The target is a protein from Alteromonadaceae in the polyketide cyclase / dehydrase and lipid transport family.

Target sequence: MLDSVGVTIRKEDKCQMVNVYYQKKIAAKPQALRDILLDHHNLSDFFNAYFSVLRQENTNEISGGKGCVREVSILGVRFKEEMVHADDKRIEYRVVGDFPVKAHTGSIEFVPKENATLVSYRIRCRAPWYIPRWLLQRFLQNDVEQCLNRLGARFDSR

Starting nanobody, numbered sequentially along the chain: EVQLVESGGGLVQPGGSLTLSCAASGSISGAAITAWYRQAPGKKRELVAGILLNGNIFYMDSVKGRFTISRDNAKNSVYLQMNSLRAEDTAVYYCAAFFFRDGVDIYWGQGTLVTVSS

Here is the predicted structure of the unmutated complex.
């Protein structure tokens, strides 16, 4: 079957899909959490990766927000990510192109809860044929959990 | 431009052991992933074990505790120690090295046959 754009996911593509998710209630306001997560140069505090900014955000966007392109370096792999959306409700980004994964979306949502924020982090992508789906899922699940756990630890004694 | 040559395959009885070796023609110390794959008759090639650039090691579930992967960067070699071999481990074993730069460069060996039979 030939690829169907936007409507039908082939059985093969569905078997390669990775979808990881983690949520954590963090004792901070949504805007504070967003600003930390958009401080791209310091994201190594939350990820086992190095980050550099290749292109600044679009005109009239918040710092580090929509239009910003970053280079990510992890485990000898370098690739680009583009910030697709950023406000006090949600951050969304994607891998530029099809390397190292295909159809990638990273999404972080902020829902205010009294004196805290419920932060939800989801990554979806397709694994290339040479990387087993289970291995990629394990790496990405660890990434989202580590990110939110480290972020939360900054506010634990407050 | 790295060539990989596997050796050490052969016929072994169930419960036996083998050590596979993979010699590289150039440096593999910069490979993002150095791994062993296998392909049993009529099956797709599958990942067995690997070493990431940071030294982290991973195994498929069916070989955990029985197989050990190791790498010797000075000899440009990677090894697979296979213990407690079972009939289902019968396959051609391939060494692979992954370099990620502006894409994926994957170098494969030609394979070495492991047969586990009484």

The structures and binding effects described here are plausible, but they are computed rather than measured.

## Trial 1: A32→T and F98→L

The first swaps are A32→T in the nanobody's CDR1 and F98→L in CDR3. The starting design has no reliable pose, so the old contacts are unknown. The variant ranks far higher and becomes the baseline.

T32 grazes target L75 and V77, while L98 rests against target Y130. Leucine may fit beside that ring more easily than phenylalanine, though either swap could drive the gain.

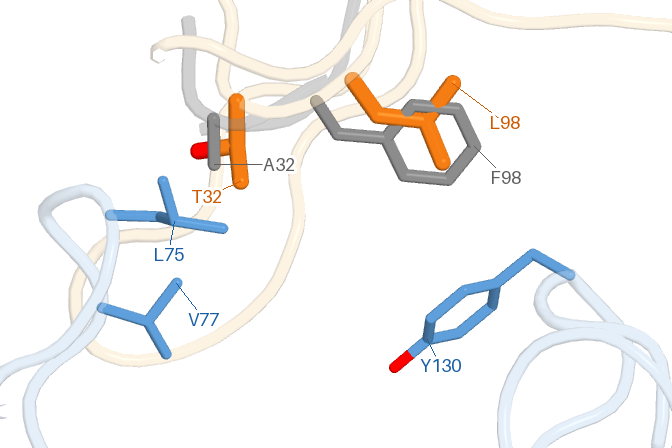
A32→T and F98→L near target L75, V77 and Y130, with old side chains gray, new ones orange and target residues blue. These views use one predicted model apiece and draw its polar contacts as dashes; the text follows the consensus of the predictions, so the two can differ.

## Trial 2: F58→K and F100→T

F58→K replaces a CDR2 ring lying against target W134 and L135. F100→T replaces a CDR3 ring contacting target V77, F99, Y130 and I131. The result is a far poorer predicted binder.

No dependable pose remains. Both target patches are hydrophobic, and charged lysine and small, polar threonine probably cover them badly.

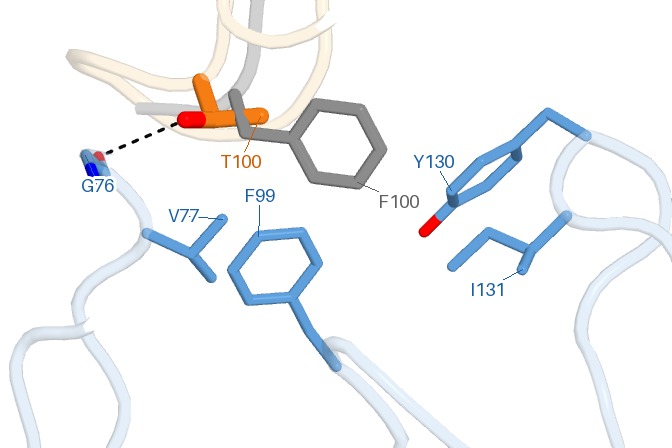
F100→T with target G76, V77, F99, Y130 and I131.

## Trial 3: T32→W and F58→I

T32→W enlarges a residue that grazes target L75 and V77, while F58→I removes the ring beside target W134 and L135. This design ranks lower.

W32 meets target L75, V77 and I131 and hydrogen-bonds to the L75 backbone. I58 keeps only target L135, so losing W134 may outweigh the added contacts.

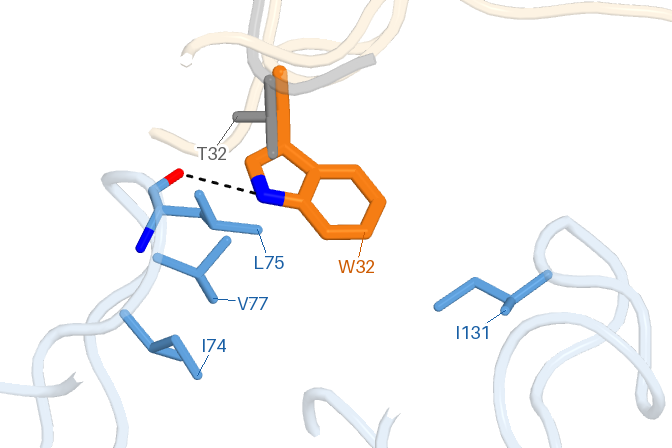
T32→W with target I74, L75, V77 and I131.

## Trial 4: T32→Y and I106→L

T32→Y alters the same light contact, and I106→L reshapes a CDR3 residue lying against target W129 and Y130. The variant is predicted to bind far worse.

It cannot be placed confidently, so no contacts explain the drop. Bulk at position 32 seems an incomplete explanation, since the larger tryptophan retains a pose.

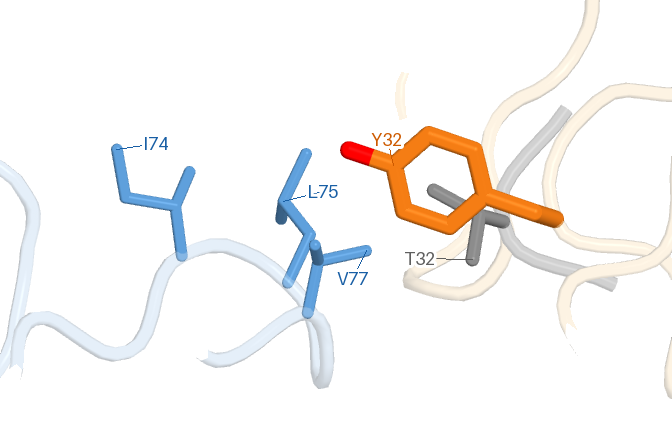
T32→Y with target I74, L75 and V77.

## Trial 5: T32→V and V104→K

T32→V removes a hydroxyl near target L75 and V77. In CDR3, V104→K replaces a residue touching target Y130. A far weaker binder is expected.

V32 settles against both of its target neighbours, but K104 only brushes Y130. Binder L98 also loses target Y130, and I106 loses W129, suggesting that a charge here unsettles the loop's hydrophobic packing.

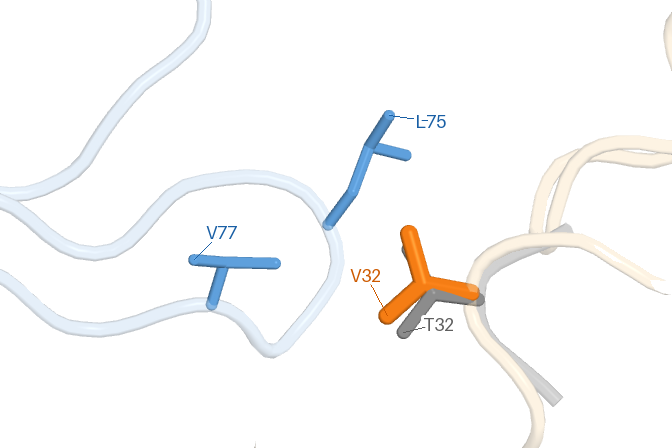
T32→V with target L75 and V77.

## Trial 6: F100→L and V104→P

F100→L trims the side chain touching target V77, F99, Y130 and I131, and V104→P changes another partner of Y130. The design is predicted to bind far better, and both swaps join the baseline.

L100 and P104 each sit against target F99 and Y130, and binder R101 gains a backbone-to-backbone hydrogen bond with target R78. Proline may steady the loop while leucine lets it approach the target's strand.

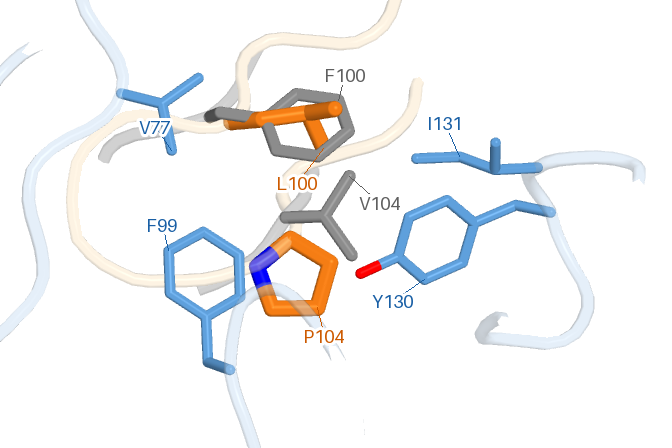
F100→L and V104→P with target V77, F99, Y130 and I131.

## Trial 7: R101→F and G103→R

Within CDR3, R101→F changes the residue bonded through its backbone to target R78, and G103→R replaces a glycine skimming target F99. The variant ranks far lower.

Its pose is uncertain. The loop may need glycine's flexibility, or the relocated positive charge may be repelled by target R78.

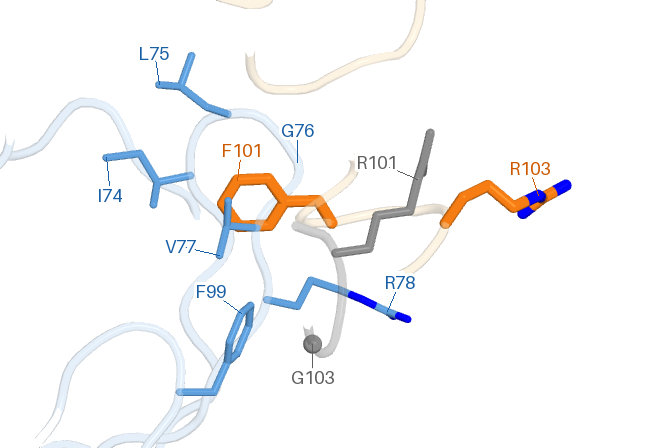
R101→F and G103→R laid onto the baseline pose, with target I74, L75, G76, V77, R78 and F99.

## Trial 8: L98→V and G103→D

L98→V shortens a side chain resting on target Y130, while G103→D puts an acid beside target F99. This is a much poorer predicted binder.

V98 scarcely reaches Y130, and D103 finds no steady partner. Target R78 loses its hydrogen bond with binder R101 and its salt bridge with D102. Framework Y37 also loses its hydrogen bond to the target's Y130 backbone, suggesting a broad shift in fit.

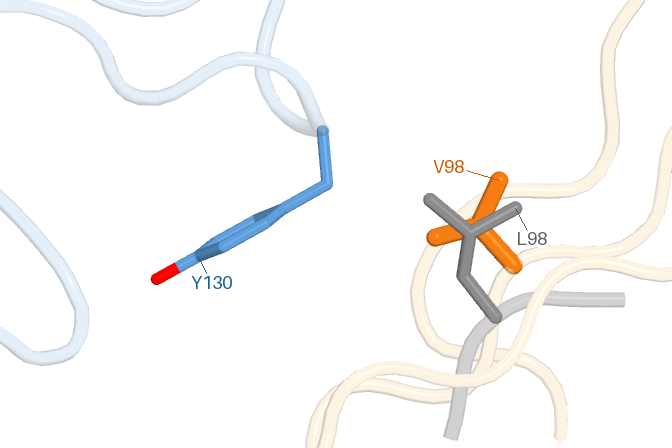
L98→V with target Y130.

## Trial 9: L53→Y and D102→Q

L53→Y changes a CDR2 contact with target L75, and D102→Q neutralizes the CDR3 partner of target R78. The design is expected to be a weaker binder.

Y53 keeps L75, but Q102 only brushes target R78 and F99, and framework L47 loses target W134. The missing salt bridge is a plausible cause.

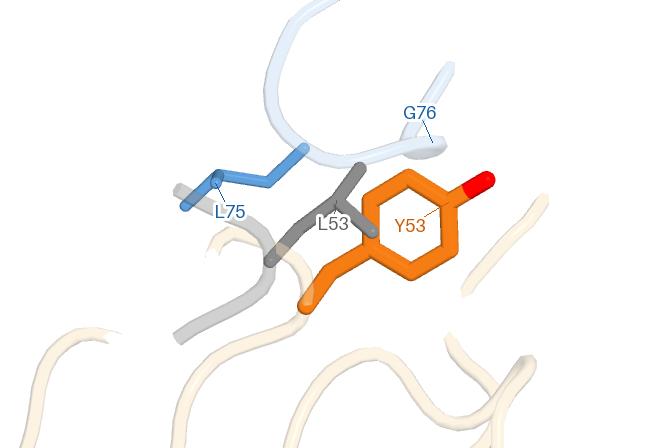
L53→Y with target L75 and G76.

## Trial 10: L100→F and G103→I

L100→F restores a ring where leucine meets target F99 and Y130, and G103→I adds a branched side chain beside F99. The pair ranks far below the baseline.

F100 adds target V77 and I103 hardly engages F99, while binder L98 loses target Y130. The extra bulk may displace neighbouring packing.

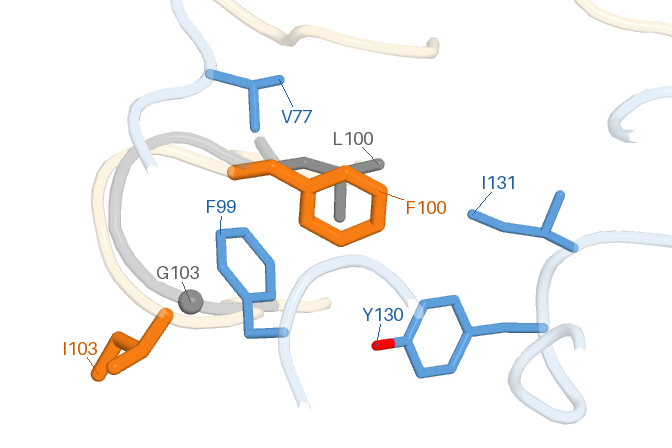
L100→F and G103→I with target V77, F99, Y130 and I131.

## Trial 11: F58→W and R101→T

F58→W enlarges the ring against target W134 and L135, while R101→T changes the backbone partner of target R78. The variant is predicted to bind much worse.

Those contacts all persist, and T101 adds a hydrogen bond to the backbone of target G76. The contacts do not explain this result.

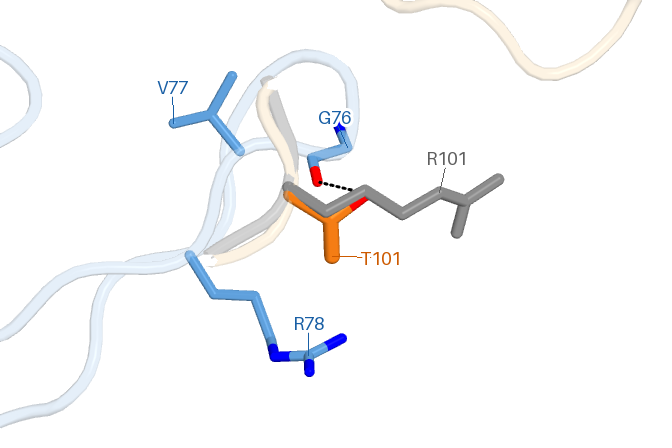
R101→T with target G76, V77 and R78.

## Trial 12: L98→V and G103→A

L98→V shortens the residue against target Y130, and G103→A adds just a methyl group near target F99. The design ranks far lower.

A103 still grazes F99 and binder L100 gains target V77, but V98 has no lasting contact. Framework Y37 loses its hydrogen bond, while M60 and W108 lose target W134 and W129, respectively. Both valine variants suggest that position 98 needs leucine's reach, though both also replace G103.

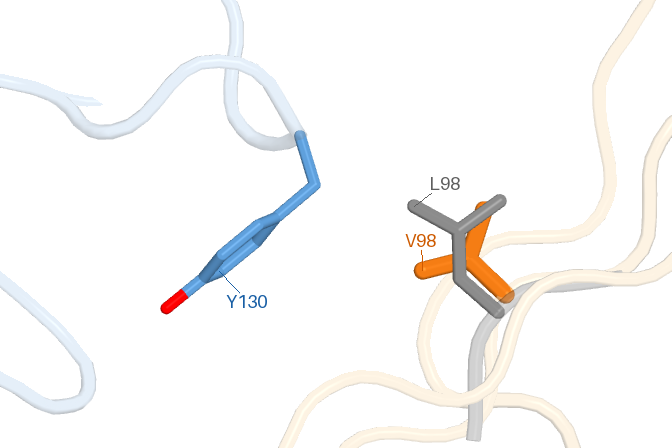
L98→V beside target Y130.

## Trial 13: L100→F and I106→V

L100→F enlarges the residue against target F99 and Y130, and I106→V shortens the one against W129 and Y130. The expected result is a far weaker binder.

F100 adds target V77 and I131, but V106 only skims its partners and binder D102 loses its salt bridge. Valine may be too short, and phenylalanine may shift the loop.

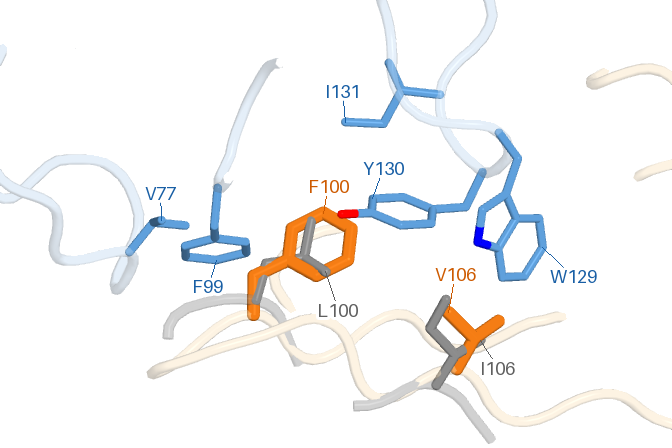
L100→F and I106→V with target V77, F99, W129, Y130 and I131.

## Trial 14: D102→E and P104→W

D102→E lengthens the acid paired with target R78, while P104→W replaces the proline against target F99 and Y130. This makes a far poorer predicted binder.

No reliable pose emerges. The charge is preserved, so altered reach, added bulk or lost rigidity could be responsible.

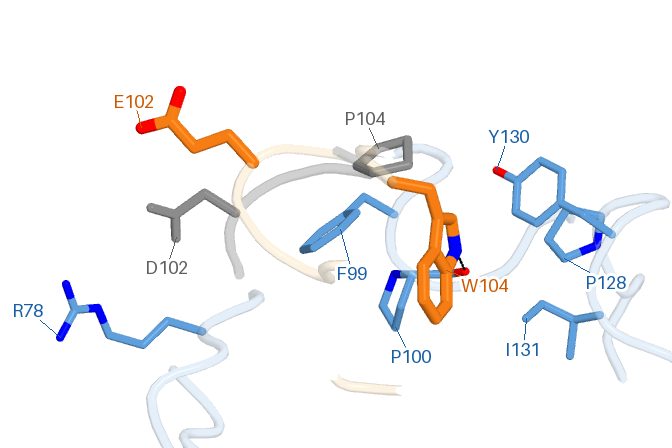
P104→W and D102→E with target R78, F99, P100, P128, Y130 and I131.

## Trial 15: L100→I and G103→F

L100→I moves the branch in a side chain touching target F99 and Y130, and G103→F adds a ring beside F99. The variant ranks lower.

I100 keeps both partners and adds target V77, while F103 makes only glancing contact with F99. The drop is milder than in the alanine variant, so size at position 103 is unlikely to be the whole explanation.

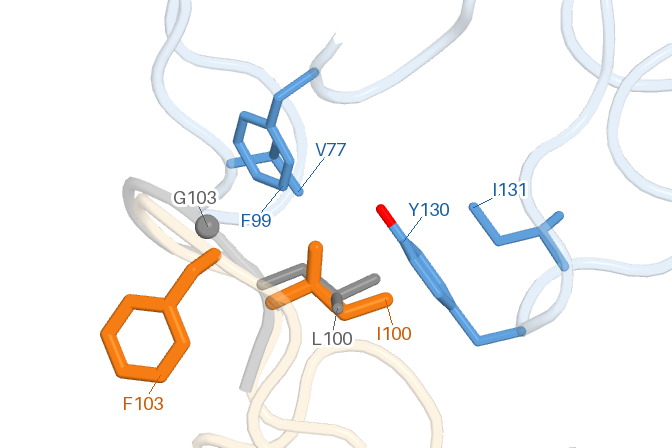
L100→I and G103→F with target V77, F99, Y130 and I131.

## The design and its interface

The best design comes from trial 6. It carries A32→T, F98→L, F100→L and V104→P, ranks far higher than the start and has a confidently predicted interface.

Final sequence: EVQLVESGGGLVQPGGSLTLSCAASGSISGATITAWYRQAPGKKRELVAGILLNGNIFYMDSVKGRFTISRDNAKNSVYLQMNSLRAEDTAVYYCAALFLRDGPDIYWGQGTLVTVSS

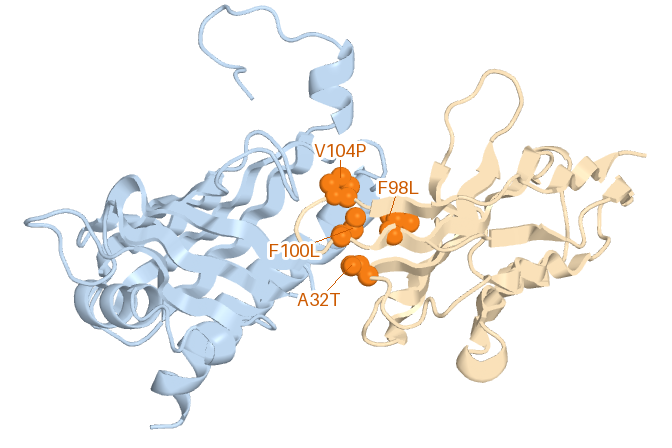
The whole final complex, with the target pale blue, the binder pale orange and side chains that differ from the start as orange spheres.

The predictions favor medium-sized hydrophobic side chains against the target's aromatic loop residues F99, W129 and Y130. Binder L98, L100, P104 and I106 supply them, supported by W108 and the hydrogen bond from Y37. Binder F58, L47 and M60 cover the patch around the target's helical W134, while L53 and N54 meet target L75, with T32 nearby. At target R78, the favored arrangement combines a backbone hydrogen bond from R101 with a salt bridge from D102. Binder K64 lies near target R138, a possible repulsion that remains untested.

The predictions disfavor lysine at binder positions 58 and 104, shorter side chains at 98 and 106, a return to phenylalanine at 100, and replacing R101, D102 or G103. Because the swaps come in pairs, each preference is an inference. Several variants gain contacts yet rank lower, so the predictions favor keeping CDR3's packing and its bonds to target R78 intact over adding bulk.